# Antibody replacements at the FixK interface

The target was the transcriptional regulator FixK from Chryseobacterium, or possibly one domain of it. Its binding site spanned several strands and the neighbouring loops and helices, with both charged and hydrophobic surfaces. The binder was an antibody Fv.

Target sequence: MIIEEALVSFGAEIKEYKAGEIIFREGEFSTFYYQIKEGQIKLNNYTEDGKEFIQNIFSNGHSFGESLLFVDRPYPMNATAIKDSYILRLPKSNFFKSDQGKPGSLPECLSVYGRKNVL

Starting design: VH: QVQLVQSGAEVKKPGASVKVSCKASGYTFTDYYINWVRQAPGQGLEWMGNIDAYDAKTNYNEKFKNRVTMTRDTSTSTVYMELSSLRSEDTAVYYCARMEGQYLDYWGQGTLVTVSS VL: DIVMTQSPDSLAVSLGERATINCKSSQSLLFKLLGKLYLTWYQQKPGQPPKLLIYWGSKRASGVPDRFSGSGSGTDFTLTISSLQAEDVAVYYCQNTVQRPYTFGGGTKVEIK

Structure prediction before any mutation:
Amino acid sequence: MIIEEALVSFGAEIKEYKAGEIIFREGEFSTFYYQIKEGQIKLNNYTEDGKEFIQNIFSNGHSFGESLLFVDRPYPMNATAIKDSYILRLPKSNFFKSDQGKPGSLPECLSVYGRKNVL
Amino acid sequence: QVQLVQSGAEVKKPGASVKVSCKASGYTFTDYYINWVRQAPGQGLEWMGNIDAYDAKTNYNEKFKNRVTMTRDTSTSTVYMELSSLRSEDTAVYYCARMEGQYLDYWGQGTLVTVSS
Amino acid sequence: DIVMTQSPDSLAVSLGERATINCKSSQSLLFKLLGKLYLTWYQQKPGQPPKLLIYWGSKRASGVPDRFSGSGSGTDFTLTISSLQAEDVAVYYCQNTVQRPYTFGGGTKVEIK
Repeated sequence: MIIEEALVSFGAEIKEYKAGEIIFREGEFSTFYYQIKEGQIKLNNYTEDGKEFIQNIFSNGHSFGESLLFVDRPYPMNATAIKDSYILRLPKSNFFKSDQGKPGSLPECLSVYGRKNVL
Repeated sequence: QVQLVQSGAEVKKPGASVKVSCKASGYTFTDYYINWVRQAPGQGLEWMGNIDAYDAKTNYNEKFKNRVTMTRDTSTSTVYMELSSLRSEDTAVYYCARMEGQYLDYWGQGTLVTVSS
Repeated sequence: DIVMTQSPDSLAVSLGERATINCKSSQSLLFKLLGKLYLTWYQQKPGQPPKLLIYWGSKRASGVPDRFSGSGSGTDFTLTISSLQAEDVAVYYCQNTVQRPYTFGGGTKVEIK
């Protein structure tokens, strides 16, 4: 979603998640912007009897859970790695650090530049 | 304004354990990994491992994996490193350091741990 | 493990002269996923913790004088002090952070000749 060079310039780093590891859990509040560098992530829930419901699957270049950065509401689902994945994560505070209504902030980059291939 | 303040020096006997604290201030504690690096007297630097302050996940240098435990307390913005089964060669200054962009940008003052009989 | 080899072990340089410190890694420090060189230089003075000097191979940390520069690629890296000052007497360390364990070089002690 956001150009990776911009994310890194604001302090994003890669975190590795093994297949089956949870990135964030239902009920947690957002603390990072997440974008897939390499791998595959599912958004899922479980019923009380343990049955899985998969709401979305995302791969390279996609962000996930980012809409929750703009609202004070908890994640409505888990994010789980389907396979070994390398995820760019950027602290929420750094994501909004330049957001003072000025051009070039990361929130504006998300809205204006949309999805772009890695340059 | 970023500060990492460590607990005081310790003297231990072989076979004991030590737990060093590292209190962070001046930034959002849960945004960064904290790394532990030690330095034996007159020697170089040795990376021991790190902990993600957000989810408490750890990565240990295999050399220490069975003897080191790193934990954190978000309510006090504090990281702990515990080293068990101490030997005389564990005598060193132990540093905590914050990791930004895959480099250690702020360091604690160091904690001398002396292991002697 | 990536082995980091620094040379020389010690270096004596006259005030105002150039000091050159080399660091060699057993594997490339290019983090291909982001295209960054994960090589960092630290300065350590006696009785003090290490201090960040240079990150990503060549970027100066805030407050570091421009007489310090880092260069290199792949496995061969250089820290240069273009005009040595008295306050630059220290031990200098390189570090790998491309893969764990995040190993350091053995250090280079810089002294005034």

Binder residues carry the prefix VH or VL and are numbered sequentially along each chain, not by an antibody scheme. All structures and binding effects here were computed, and would need experiments to confirm them.

In the starting model, VH CDR-H2 formed salt bridges with target K15, E21 and R89, while CDR-H1 met target P91 and S93. VL lay against target V8, I14, K37, Y86 and L88. Each variant was made from the best design at that point, called the template.

## 1. VH Y54K

Owing to VH Y54K, the complex was predicted to weaken. In CDR-H2, the tyrosine had hydrogen-bonded to target E28 and rested against target T31 and F32. With lysine, no reliable binding arrangement emerged. Although lysine could in principle pair with a glutamate, its flexible chain was probably a poor substitute for the broad ring. The starting design remained the template.

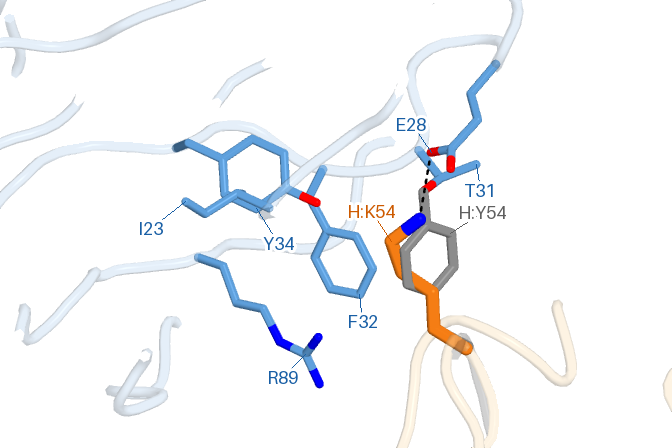
VH Y54K near target E28, T31 and F32, with the old side chain in gray, the new one in orange and target residues in blue. Throughout, dashed lines are the polar contacts of just the one model drawn; a bond that most other predictions lack is treated as absent in the text.

## 2. VH G101A and VL K36L

Consider VH G101A together with VL K36L: the pair helped predicted binding. In CDR-H3, the glycine had only grazed target E13, whereas alanine sat against target G11. In CDR-L1, both lysine and leucine touched target V8, but an uncharged, hydrophobic side chain plausibly suited that valine better. This variant alone could not separate the two effects. Both replacements entered the template.

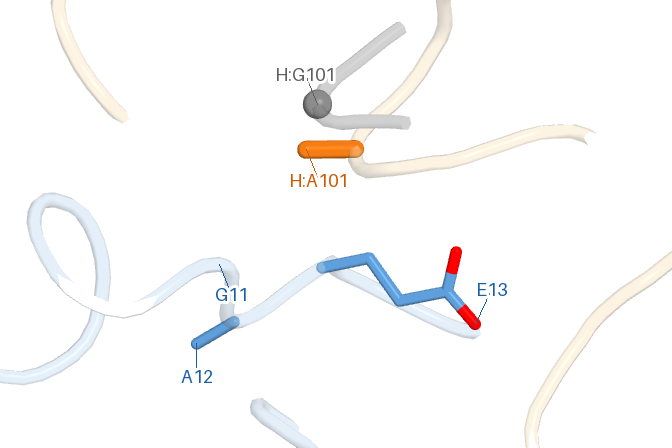
VH G101A beside target G11, A12 and E13.

## 3. VH D55E

Predicted binding with VH D55E was far worse than the template's. The CDR-H2 aspartate had formed a salt bridge with target K15, and the glutamate variant could not be placed with confidence. Since the charge was unchanged, the extra methylene may have made the side chain a poorer fit. The aspartate was kept.

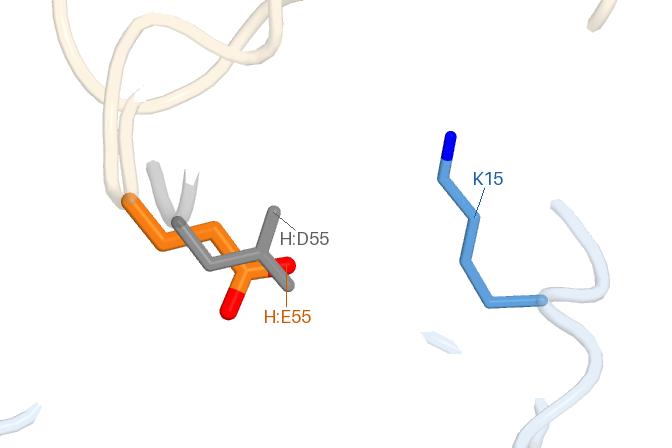
VH D55E beside target K15.

## 4. VH A101G

With VH A101G, the modelled complex stayed about as strong as before. Returning to glycine removed the contact with target G11 and left no consistent one in its place. The methyl group therefore seemed to matter little here, which pointed to VL K36L as the main source of the gain in variant 2. The template retained alanine.

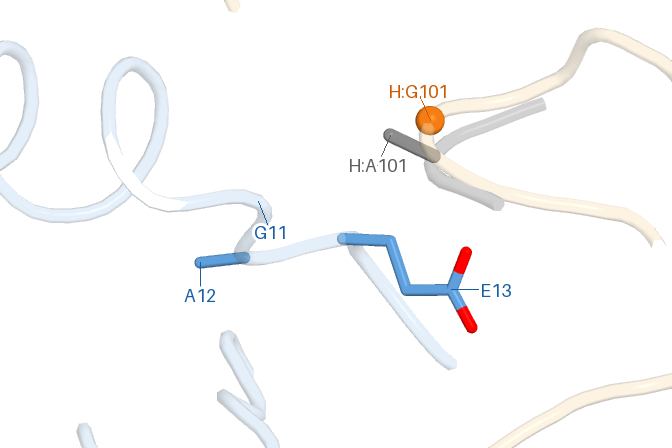
VH A101G beside target G11, A12 and E13.

## 5. VH D55S and VL L34M

Next came VH D55S with VL L34M, which hurt predicted binding severely. The aspartate had paired with target K15, and the CDR-L1 leucine had nestled among target V8, I14 and L88. The variant gave no dependable structure of the complex. Serine lacks the charge for a salt bridge, and methionine is longer and more flexible than leucine, so either or both could have been responsible. Neither was kept.

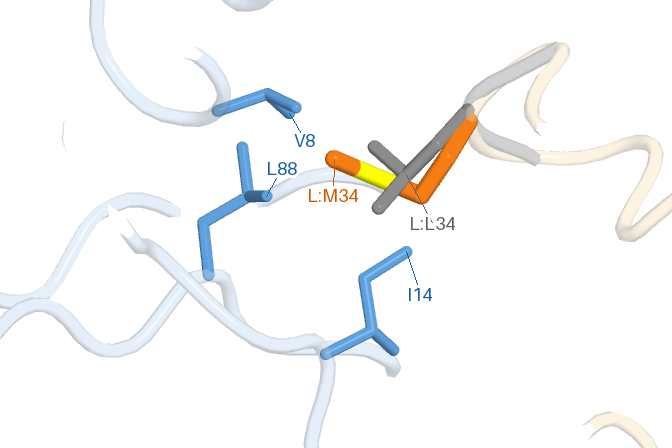
VL L34M among target V8, I14 and L88.

## 6. VL L33R

Binding with VL L33R was expected to be much weaker than the template's. This CDR-L1 leucine had lain against target K37, E38 and Y86, with a backbone hydrogen bond to target K37. The arginine variant's placement was uncertain. Leucine probably suited the aromatic ring and the hydrocarbon stems of the charged residues, whereas arginine would bring bulk and positive charge close to a lysine. The leucine stayed.

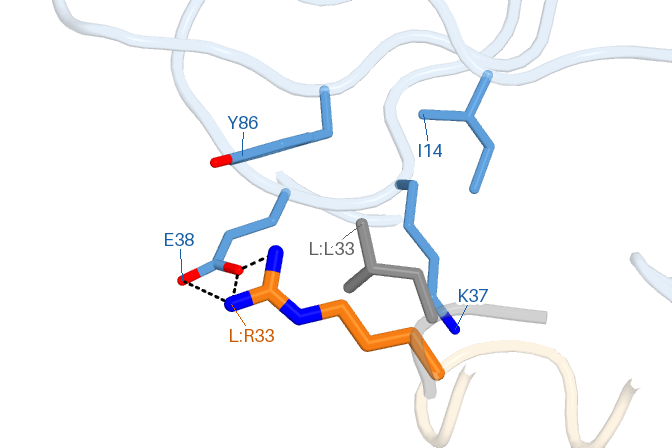
VL L33R near target I14, K37, E38 and Y86.

## 7. VH Y33H and VL L34V

Owing to VH Y33H and VL L34V together, the predicted complex weakened greatly. The CDR-H1 tyrosine had only brushed target E13, K15 and R89, while the leucine had contacted target V8, I14 and L88. No new contacts could be assigned reliably. Valine may have been too short to fill that hydrophobic patch, but the histidine could also have contributed. The template was unchanged.

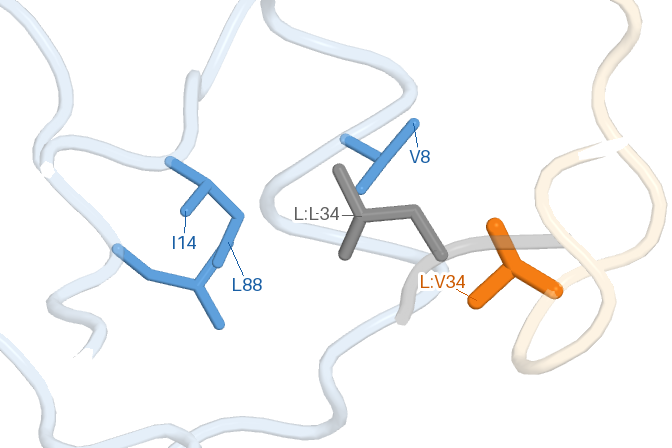
VL L34V, laid onto the earlier design's pose, with target V8, I14 and L88.

## 8. VL F31H

Take VL F31H: it sharply reduced predicted binding. The CDR-L1 phenylalanine had leaned on target I14, and with histidine the antibody found no convincing position. A smaller, more polar ring was presumably a poorer partner for isoleucine. The phenylalanine was retained.

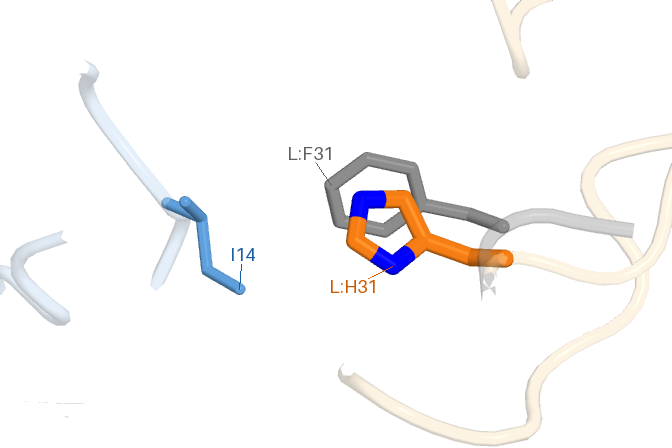
VL F31H beside target I14.

## 9. VH Y32P

Computed binding for VH Y32P fell below the template's. The CDR-H1 tyrosine had made only a glancing contact with target N94, and proline made no lasting contact. A hydrogen bond appeared between VH E100 and target N94, so the contacts did not readily explain the loss. Proline restricts the backbone and may have strained the loop. It was not carried forward.

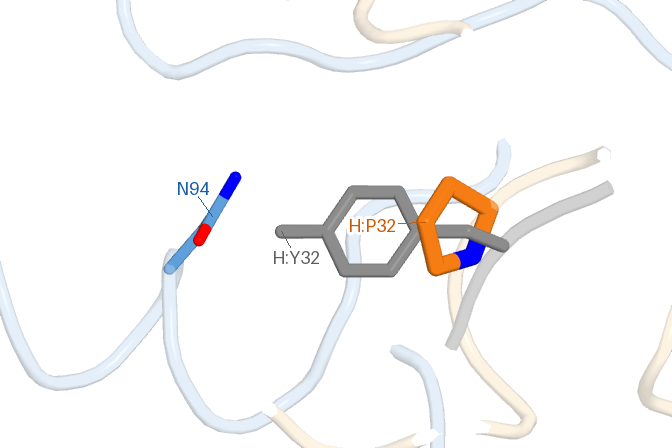
VH Y32P beside target N94.

## 10. VH E100T

Owing to VH E100T, the complex was predicted to strengthen. The CDR-H3 glutamate had lightly touched target G11 and N94, and threonine merely skimmed target G11. No new contact accounted for the gain. One possibility was that it removed the cost of partly burying a charge with no partner on the target. VH T100 joined the template.

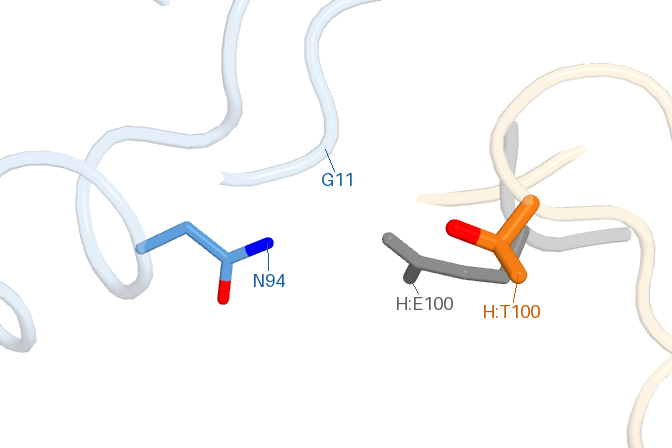
VH E100T near target G11 and N94.

## 11. VH D31E

Now consider VH D31E, which greatly helped predicted binding. In CDR-H1, aspartate had touched target P91 and hydrogen-bonded to target S93. Glutamate kept both interactions, packed against target S93 as well, and added hydrogen bonds to the backbone of target K92 and S93.

Elsewhere, VH T28 gained a hydrogen bond to target S93, VH Y32 settled against target P91, and VH A101 regained its packing against target G11. The longer side chain probably let the carboxylate reach the start of a helix, where free backbone NH groups welcome a negative charge. This variant became the template.

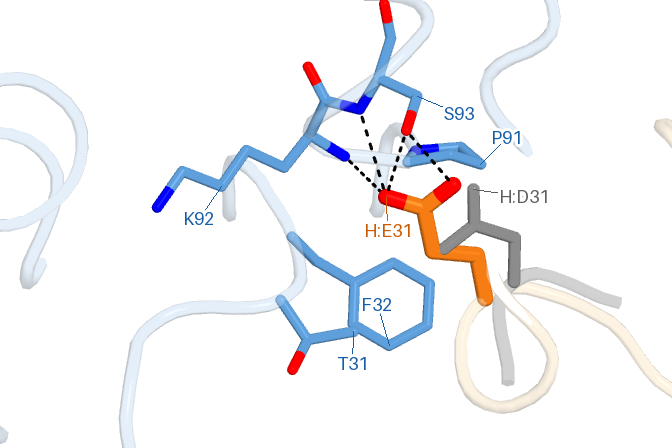
VH D31E near target P91, K92 and S93.

## 12. VH E31D and VH A101G

Predicted binding with VH E31D and VH A101G was far poorer than the template's. Aspartate still met target P91 and S93 but lost the hydrogen bonds to the target backbone. The VH T28 bond to target S93 and the VH Y32 contact with target P91 also disappeared. Glycine exchanged packing at target G11 for a backbone hydrogen bond to target E13. Given variants 4 and 11, the shorter acid was the likelier cause. Neither reversion was kept.

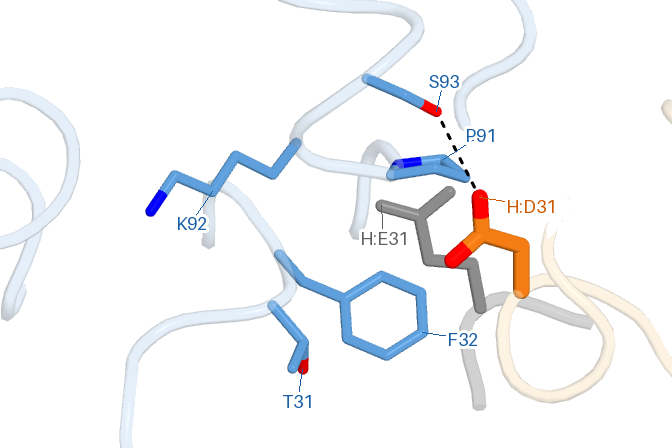
VH E31D near target P91, K92 and S93.

## 13. VH D55E

With VH D55E, now tried on the newer template, the modelled complex weakened. This time glutamate held the salt bridge to target K15, and VH Y33 gained a hydrogen bond to the same lysine. The contacts alone did not explain the decline. Together with variant 3, it suggested that the shorter aspartate made the bridge with less strain or less loss of flexibility. The template kept VH D55.

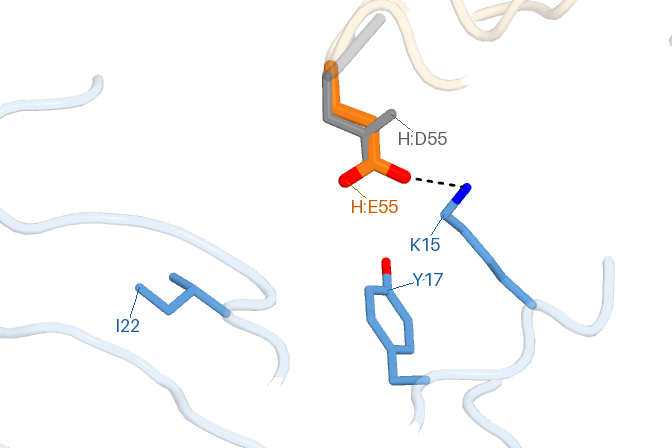
VH D55E near target K15, Y17 and I22.

## 14. VH E31K and VH Y33K

Take VH E31K with VH Y33K: the pair badly hurt predicted binding. The glutamate had engaged target P91, K92 and S93, and the tyrosine had just reached target E13, K15 and R89. The variant had no trustworthy bound arrangement. A lysine side chain cannot accept the glutamate's hydrogen bonds, and added positive charge may have repelled target K15, R89 or K92. The two effects were not separated, and both replacements were dropped.

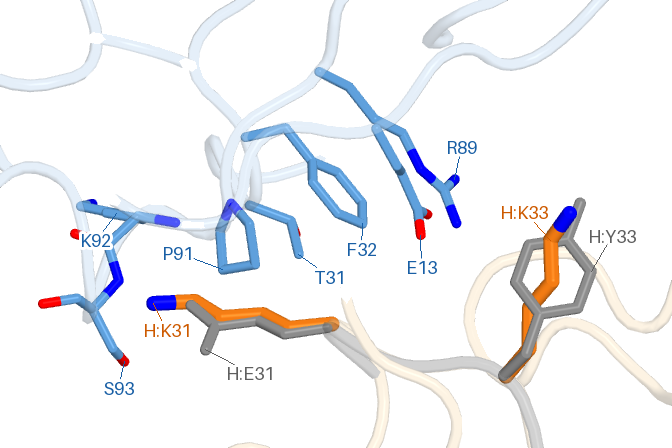
VH E31K and VH Y33K, laid onto the earlier design's pose, with target E13, R89, P91, K92 and S93.

## The resulting design and what the target favored

The best design was variant 11, carrying VH D31E, VH E100T, VH G101A and VL K36L. It was predicted to bind far better than the start, and its interface was modelled with confidence.

Final design: VH: QVQLVQSGAEVKKPGASVKVSCKASGYTFTEYYINWVRQAPGQGLEWMGNIDAYDAKTNYNEKFKNRVTMTRDTSTSTVYMELSSLRSEDTAVYYCARMTAQYLDYWGQGTLVTVSS VL: DIVMTQSPDSLAVSLGERATINCKSSQSLLFKLLGLLYLTWYQQKPGQPPKLLIYWGSKRASGVPDRFSGSGSGTDFTLTISSLQAEDVAVYYCQNTVQRPYTFGGGTKVEIK

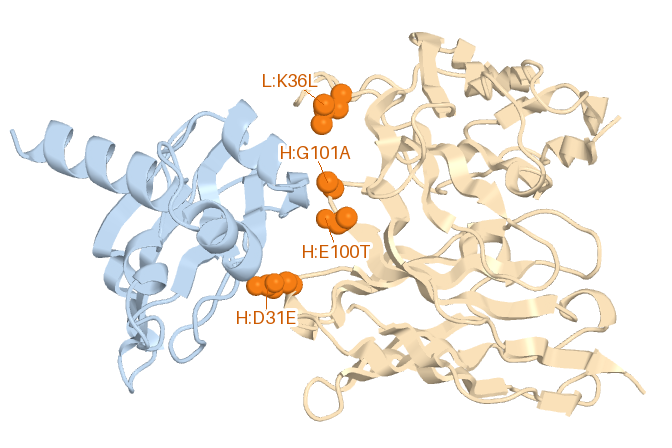
The whole final complex, with the target in pale blue, the binder in pale orange and side chains that differ from the start as orange spheres.

On the polar side of the site, the predictions favored acids of the appropriate length: glutamate at VH 31 to reach the backbone of target K92 and S93, but aspartate at VH 55 against target K15. Tyrosine at VH 54 supplied both a ring and a hydrogen bond. The salt bridges from VH D52 to target K15 and R89, and from VH K57 to target E21, persisted but were never tested by replacement.

On the hydrophobic side, they favored phenylalanine at VL 31 and leucine at VL 33. Leucine probably also suited VL 34 and VL 36, although these changed only in pairs and VL L36 was not among the final model's main contacts. In CDR-H3, threonine was preferred to glutamate at VH 100, while alanine and glycine fared similarly at VH 101 when compared directly.

The predictions argued against polar or charged residues in the hydrophobic contacts of CDR-L1, proline at VH 32, and lysine at VH 54 or at VH 31 and VH 33 together.